# A minibinder across the strands and helices of NinB

The binder covered a NinB surface made of exposed strands, neighboring helices and their connecting loops, where aliphatic and aromatic patches lay beside basic side chains. Its three helices, with the loop between the first two, spread across this face. All structures and binding changes described here are computational predictions, not experimental observations.

NinB target: MQGIGNVKSITRDFITGKAIVAVQFDSVLPQELQNLSNQEKYQITIDKPRKKRSLDANGMLWACIGEIAATLNVDKWQIYLQMLKRYGKYTYIVVKENVVDAVKRQWRECEVIGEIDIHGSKGIQMLCYFGSSTYDSKEFSVLLNGVIAEMQDIGLQPPPSKEMRKALERLEKNEQNKIGTG

Starting binder: MSYAEQLQELFEENEDIVGPEPIKKATFTEEEWKQILEISDAMLEVFQEAEEAGKEEEIFEFLMN

Co-folded model of the target and the binder:
């Protein structure tokens, strides 16, 4: 059972001392509620929802990348990584030297930018670029506008401004609905 | 907890060391260095456990998709 919702109340059972968290779901299938039992033990996870772009916005981004890739005769993934590097969200991390290769395997667009010495020990500072599915609407707009600029630079026609605006507005609405205003 | 959730939690709990600006300190305290080593080891463990379980796609989806 999974759902989007909010915490309604937090209390304690005065006999057992255990915490009680009441949650409200935005929607849930009645059968999922009926399948719950107070005689069963469950693993319970409450996370802040990550804001994902609407399918239209993400689809538009990949359509633009696909057109660039086809025009330049380059793999779509290569164009995507270059766009992330130029316009994308990033973070810095510091890791032990023996962790660098694992980071490079998992974080496909990253680079070593320096070393940090502490009493003869070495930390490696890396710059790592996030994939677009983790972006909020503002971060996604920066990326999409950058890709549009790249399209125009090579003579391609960008998506119509109205379609672009609608896709971003849907992304922003999804962002607000998932956060909730309780 | 999924491997993606473990990694997300690790980054959120360590914003002083994982963040949008490069570290410009010339030196670190021993406590700061212990944090770096712990975070570095925790990241490696998540990556290795995901690989061993055949769930590298969870890490990829979190980081790159």
């Amino acid at each position: 059972m999974q759902g989007i919702g909010n915490v309604k109340s937090i209390t304690r059972d005065f006999i057992t001392g255990k915490a009680i968290v009441a949650v409200q779901f935005d929607s849930v299938l009645p059968q999922e509620l009926q399948n719950l039992s107070n005689q069963e033990k469950y693993q319970i996870t409450i996370d802040k929802p990550r804001k994902k772009r609407s399918l239209d916005a993400n689809g538009m981004l990949w359509a633009c990348i696909g057109e660039i890739a086809a025009t330049l005769n380059v793999d779509k993934w290569q164009i995507y990584l270059q766009m992330l590097k130029r316009y994308g969200k990033y973070t810095y991390i510091v890791v032990k030297e023996n962790v660098v290769d694992a980071v490079k395997r998992q974080w496909r667009e990253c680079e070593v930018i320096g070393e940090i010495d502490i009493h003869g020990s070495k930390g490696i500072q890396m710059l790592c670029y996030f994939g677009s599915s983790t972006y909020d609407s503002k971060e996604f707009s920066v990326l999409l506008n950058g890709v549009i600029a790249e399209m125009q630079d090579i003579g391609l026609q960008p998506p119509p401004s109205k379609e672009m605006r609608k896709a971003l507005e849907r992304l922003e609405k999804n962002e607000q609905n998932k956060i909730g205003t309780g | 907890m999924s491997y993606a959730e473990q990694l997300q939690e690790l980054f959120e709990e360590n914003e002083d060391i994982v963040g949008p600006e490069p570290i410009k300190k010339a030196t670190f305290t021993e406590e700061e260095w212990k944090q770096i080593l712990e975070i570095s080891d925790a990241m490696l463990e998540v990556f290795q456990e995901a690989e061993e379980a055949g769930k590298e796609e969870e890490i990829f989806e979190f980081l790159m998709n």

Binder positions run to 65, so every higher residue number below belongs to the target. Each round edited the reference, meaning the best design so far, and was compared with it.

## The target's helices and strand tip

Round 1, F11N/F47W, was predicted to be severely damaging. The variant had no reliable binding pose. In the starting design, F11 of helix 1 rested on target W107, and F47 of helix 2 on A102, V103 and Q106. Asparagine offers little nonpolar surface and tryptophan may have crowded its site, so either edit could have been responsible.

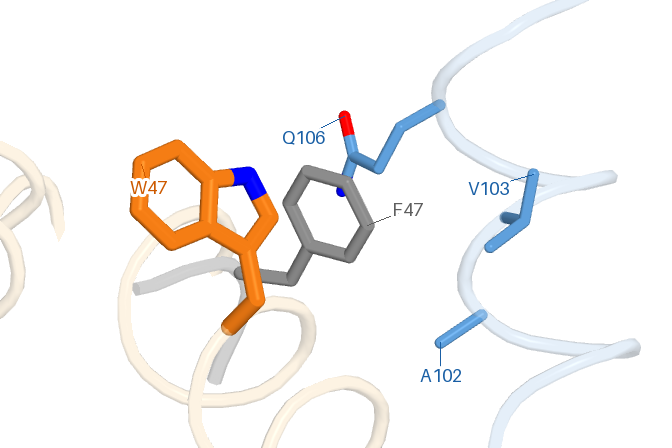
F47W near target A102, V103 and Q106, overlaid on the earlier pose, with the old side chain gray, the new one orange and target residues blue. Dashes in these pictures mark polar contacts in a single prediction; some don't hold up in repeat predictions, and the text doesn't count them.

With W33Q/F60Y in round 2, the modelled interface improved greatly. In helix 2, W33 had lain against target I118, S121 and G123; Q33 contacted I118 and H119 and hydrogen-bonded to the I118 backbone. In helix 3, Y60 kept the phenylalanine's contacts with W77 and R108, reached W107 and added a hydrogen bond to W77. Both sites seemed to welcome a polar group alongside packing, and the pair entered the reference.

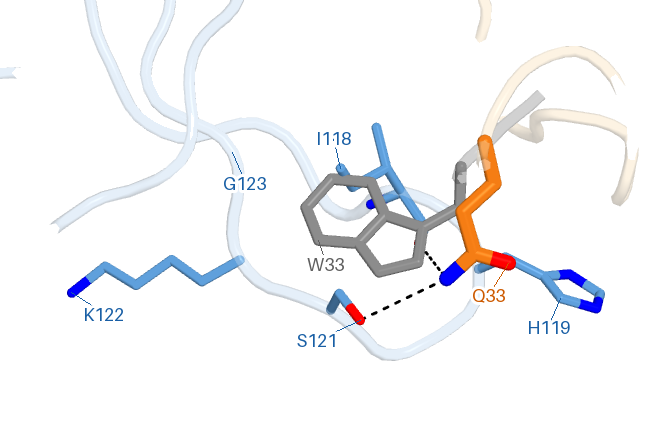
W33Q with target I118, H119, S121, K122 and G123.

Round 3 tried Q48F/E56D, which was predicted to destabilize the complex markedly. Q48 had only grazed target Q106, and F48 found no lasting partner, probably leaving its ring exposed. E56 had leaned on Q106, which the shorter aspartate hardly reached. These small losses did not fully explain the drop.

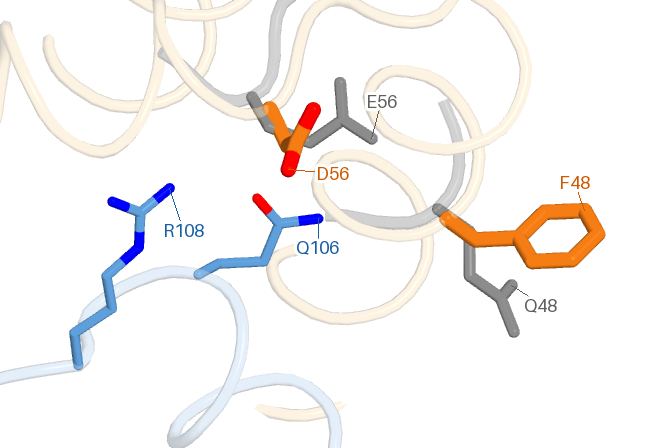
E56D and Q48F with target Q106 and R108.

E21K/Q48N, in round 4, was predicted to be harmful. Before and after, binder loop position 21 merely brushed target Y92, and position 48 brushed Q106. The contacts offered no explanation, although the charge reversal could have mattered near a surface bearing basic residues.

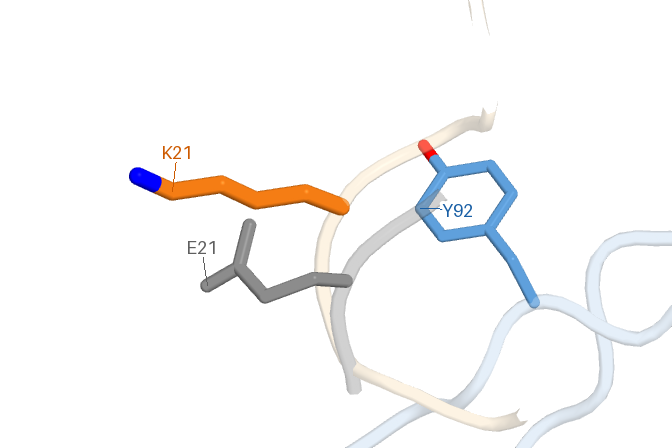
E21K beside target Y92.

The modelled interface deteriorated under round 5's F11I/Y60F. I11 still met target W107 and also touched T91 and F130. F60 retained R108 and made a backbone hydrogen bond with Q106, but gave up the bond to W77 and the packing on W77 and W107. This suggested a role for the tyrosine hydroxyl without isolating it.

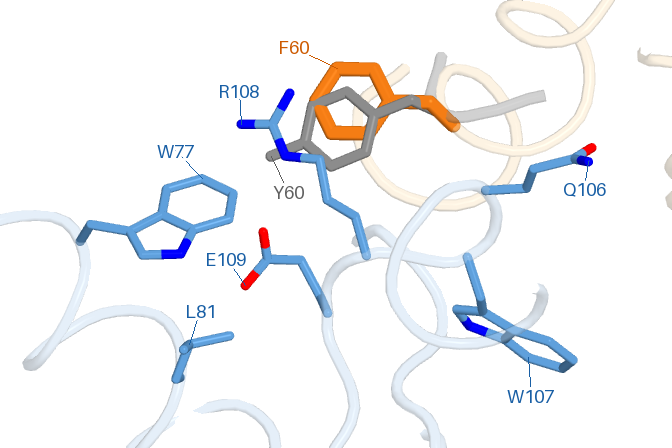
Y60F among target W77, L81, Q106, W107, R108 and E109.

## The strand face and the binder's loop

In round 6, I23S/S40M was predicted to be very harmful, and the model could not place the binder convincingly. Loop residue I23 had covered target V94 and bonded through its backbone to Q125. S40 in helix 2 had nestled against V95 and K96, hydrogen-bonding to the K96 backbone. Methionine lacks that hydroxyl and plausibly needed more room than the site allowed.

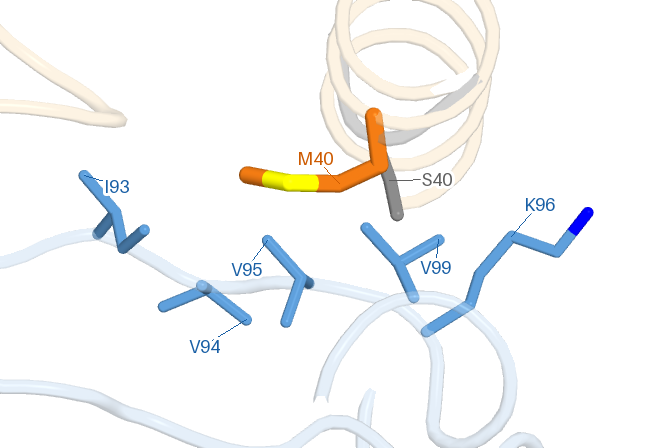
S40M overlaid on the earlier pose, with target I93, V94, V95, K96 and V99.

Round 7's P20L/E30Q was predicted to be tolerated, with no clear gain, so the reference stood. Leucine, like the loop proline it replaced, only skimmed the strands around target Y92. Q30 sat more closely against H119 than E30 had. Both positions appeared peripheral.

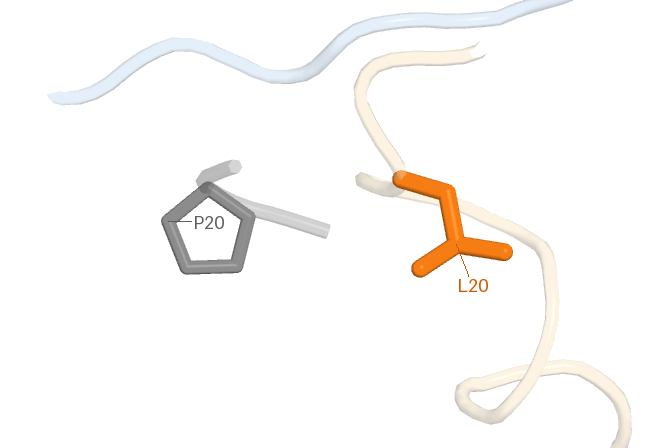
P20L, with the old binder overlaid on the new pose and no target residue close enough to draw.

Round 8 combined E21F/Q33W/E51K/Y60F and was predicted to be strongly damaging. No dependable pose emerged. The edits undid both round 2 changes, put a ring at a position that scarcely met target Y92, and replaced the acid paired with R105 by a like-charged lysine. Their separate effects could not be resolved.

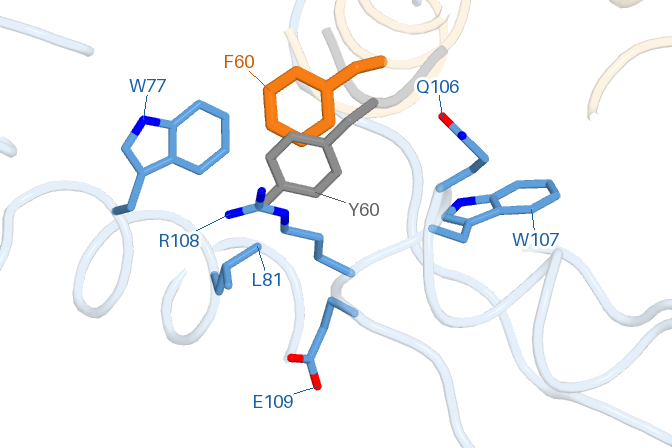
Y60F with target W77, L81, Q106, W107, R108 and E109.

## The binder's C-terminal end and the rim

The modelled interface deteriorated sharply with F11I/E21V/F47M/M64Y in round 9. I11 touched target T91 and W107, V21 stayed marginal, and M47 preserved the contacts of F47. The clearest change was at the end of helix 3: M64 had packed among W77, E109, Y129 and F130 with a backbone bond to Y80, whereas Y64 kept only E109. Y60 also lost W77 and W107, so the rigid ring may have disturbed this corner.

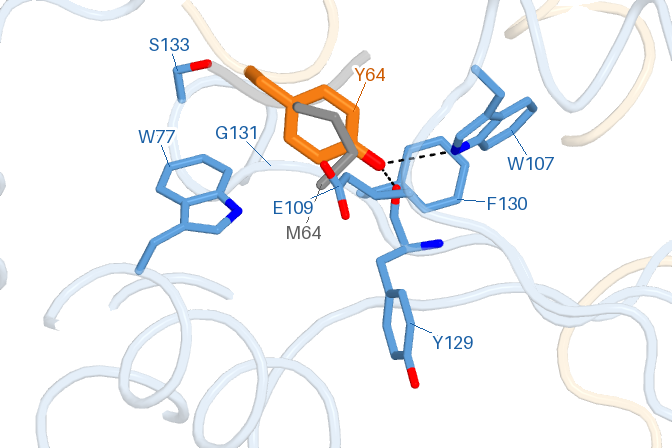
M64Y with target W77, W107, E109, Y129, F130, G131 and S133.

I17V/M64E, in round 10, was predicted to destabilize the complex severely, leaving its pose uncertain. I17 of helix 1 had made only glancing contact with target Y92. Glutamate at 64 would have brought a negative charge into an aromatic patch beside the acidic E109.

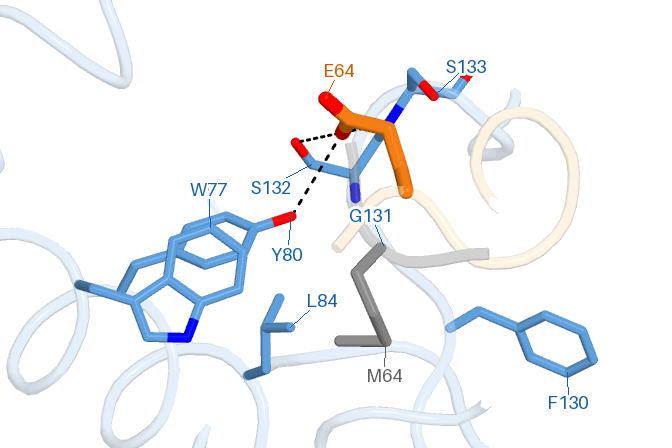
M64E with target W77, Y80, L84, F130, G131, S132 and S133.

Round 11 tested I17V/P20A, which was predicted to be harmless but no advance, and it was not kept. Both smaller side chains remained at the fringe of target Y92. Because I17V was accommodated here, M64E became the likelier cause of the previous result.

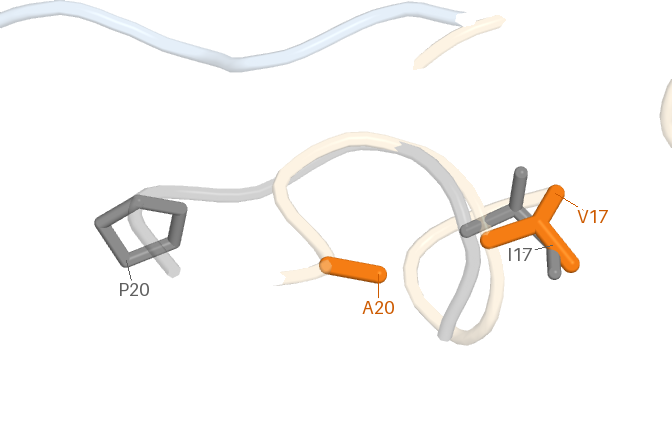
P20A and I17V, with the old binder overlaid on the new pose and no target residue close enough to draw.

For Q48R/E51R in round 12, the prediction was a large destabilization, without a trustworthy pose. Q48 had contributed little at target Q106, but E51 had formed a salt bridge with R105. Arginines at these helix 2 positions would have replaced that attraction with repulsion, consistent with round 8, which also reversed the charge at 51.

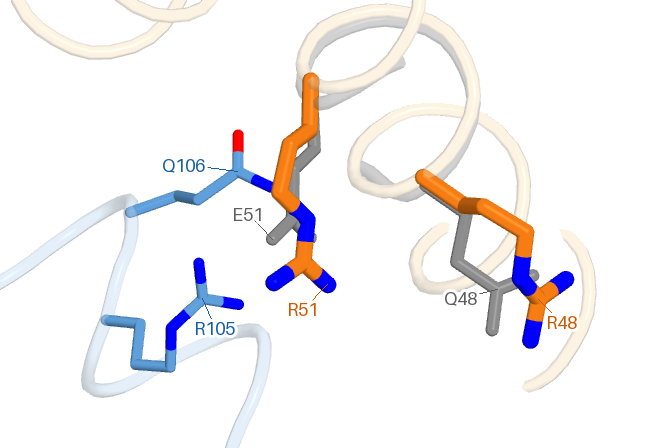
E51R and Q48R overlaid on the earlier pose, with target R105 and Q106.

## Around V94, H119 and F130

N14Q/I23E was predicted to be helpful in round 13. N14 in helix 1 had lacked a steady partner; the longer glutamine lay against target V94 and hydrogen-bonded to its backbone. E23 surrendered the isoleucine's contacts with V94 and Q125, while F11 gained T91 and I93. Q14 may have taken over the V94 site, though it was never tested alone. Both edits were carried forward.

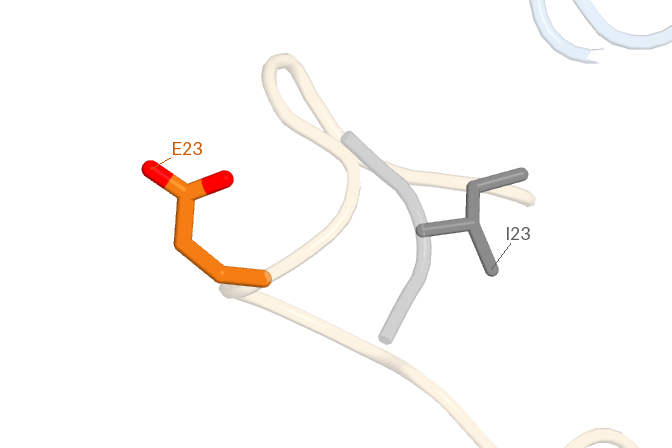
I23E, with the old binder overlaid on the new pose and no target residue close enough to draw.

Round 14, Q33N/D41Y, was predicted to be highly damaging. The binder's placement became unreliable. Q33 had packed against target I118 and H119 and bonded to the H119 backbone, which asparagine may have been too short to reach. Tyrosine at 41, in helix 2, could not reproduce the aspartate's salt bridge with K96.

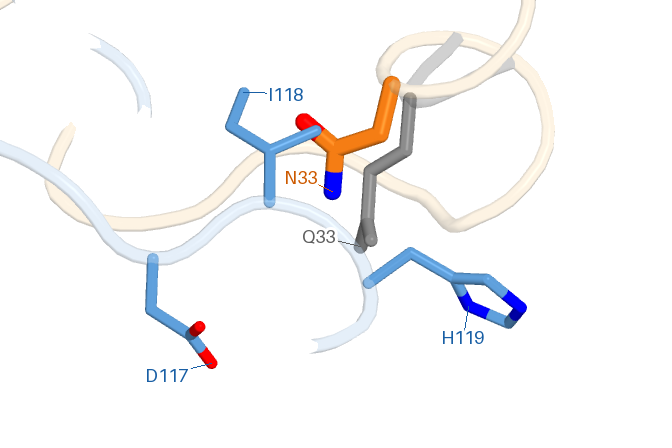
Q33N overlaid on the earlier pose, with target D117, I118 and H119.

E23V/L63F/M64I/N65G, in round 15, was predicted to stabilize the complex. V23 restored the backbone bond to target Q125. F63 kept the leucine's packing on W107 and F130 and its backbone bond with G131, now presenting a ring to aromatic neighbors. M64 had by then touched E109 and G131; I64 packed on W77, E109 and F130. G65 lost the terminal backbone bond to S133, while E21 gained a hydrogen bond to Y90. Better nonpolar packing was a plausible reason, and all four edits joined the reference.

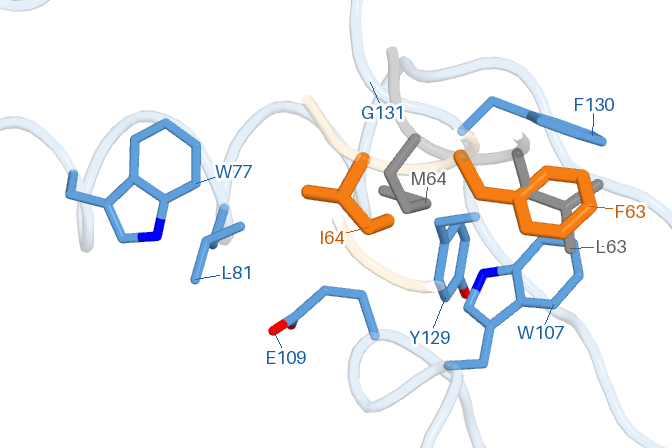
M64I and L63F with target W77, L81, W107, E109, Y129, F130 and G131.

In round 16, Q33E/F63I was predicted to be harmful. E33 still packed on target I118 and H119, but exchanged hydrogen bonds with I118 and S121 for bonds with H119. I63 held W107 and bonded through its backbone to Y80, yet lost F130 and G131. Its branching near the backbone may have fitted less well than leucine or phenylalanine.

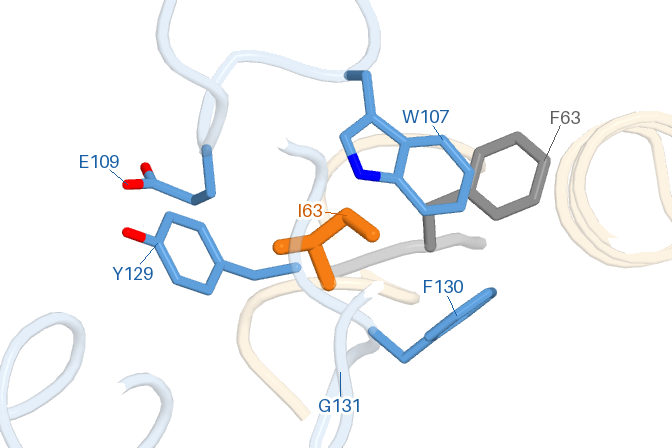
F63I with target W107, E109, Y129, F130 and G131.

Round 17 introduced F28I/Q33M/E57D/F62A, predicted to be tolerated without clear benefit, and the reference was unchanged. Loop residue I28 kept the phenylalanine's contact with target I118 and added a backbone bond to H119. M33 traded the glutamine's hydrogen bonds for packing on I116, I118 and S121, suggesting that those bonds were replaceable. In helix 3, D57 preserved the salt bridge with R108, and position 62 remained barely in contact with T134.

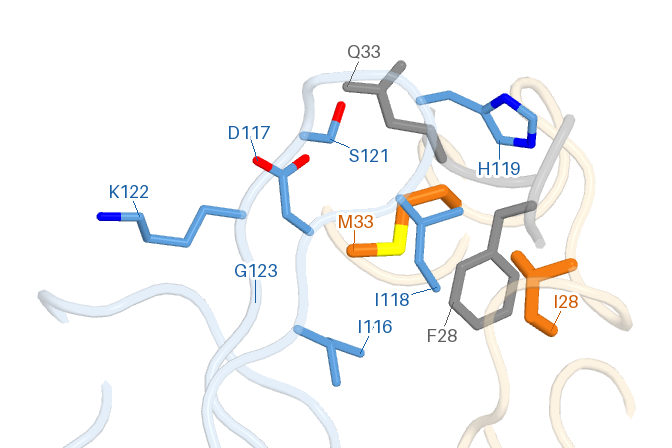
Q33M and F28I with target I116, D117, I118, H119, S121, K122 and G123.

## What the NinB surface favors

The best design came from round 15 and carried N14Q/I23V/W33Q/F60Y/L63F/M64I/N65G relative to the start. Its modelled interface was greatly improved and confidently placed.

Final binder: MSYAEQLQELFEEQEDIVGPEPVKKATFTEEEQKQILEISDAMLEVFQEAEEAGKEEEIYEFFIG

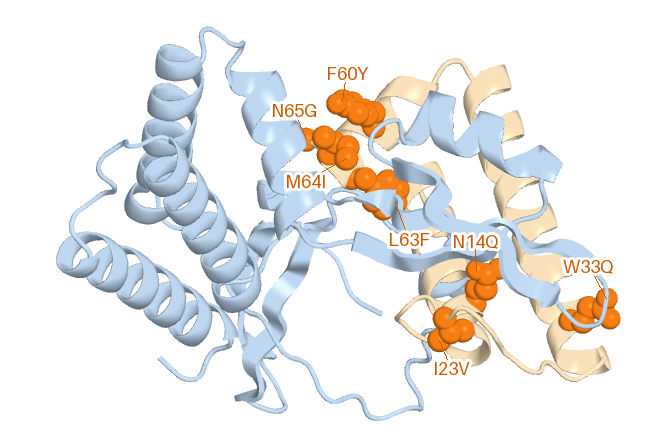
The final complex, with the target pale blue, the binder pale orange and side chains that differ from the start as orange spheres.

Since edits always came in groups, individual preferences remain inferences. Around target W77, W107 and F130, the predictions favor nonpolar packing from binder F11, F63 and an aliphatic residue at 64, with tyrosine at 60 beside R108 and E109. F47 covers the neighboring helix at A102 and V103.

Along the strands, they favor glutamine at 14 and a small serine at 40, bonding to the V94 and K96 backbones, and a long, uncharged side chain such as glutamine or methionine at 33, against I118. Acids at 41, 51 and 57 complement target K96, R105 and R108. Binder positions 17, 20, 30 and 62 appear permissive.

The predictions argue against positive charge at 51, acid or tyrosine at 64, extra bulk at 40, and loss of the acid at 41 or the hydroxyl at 60.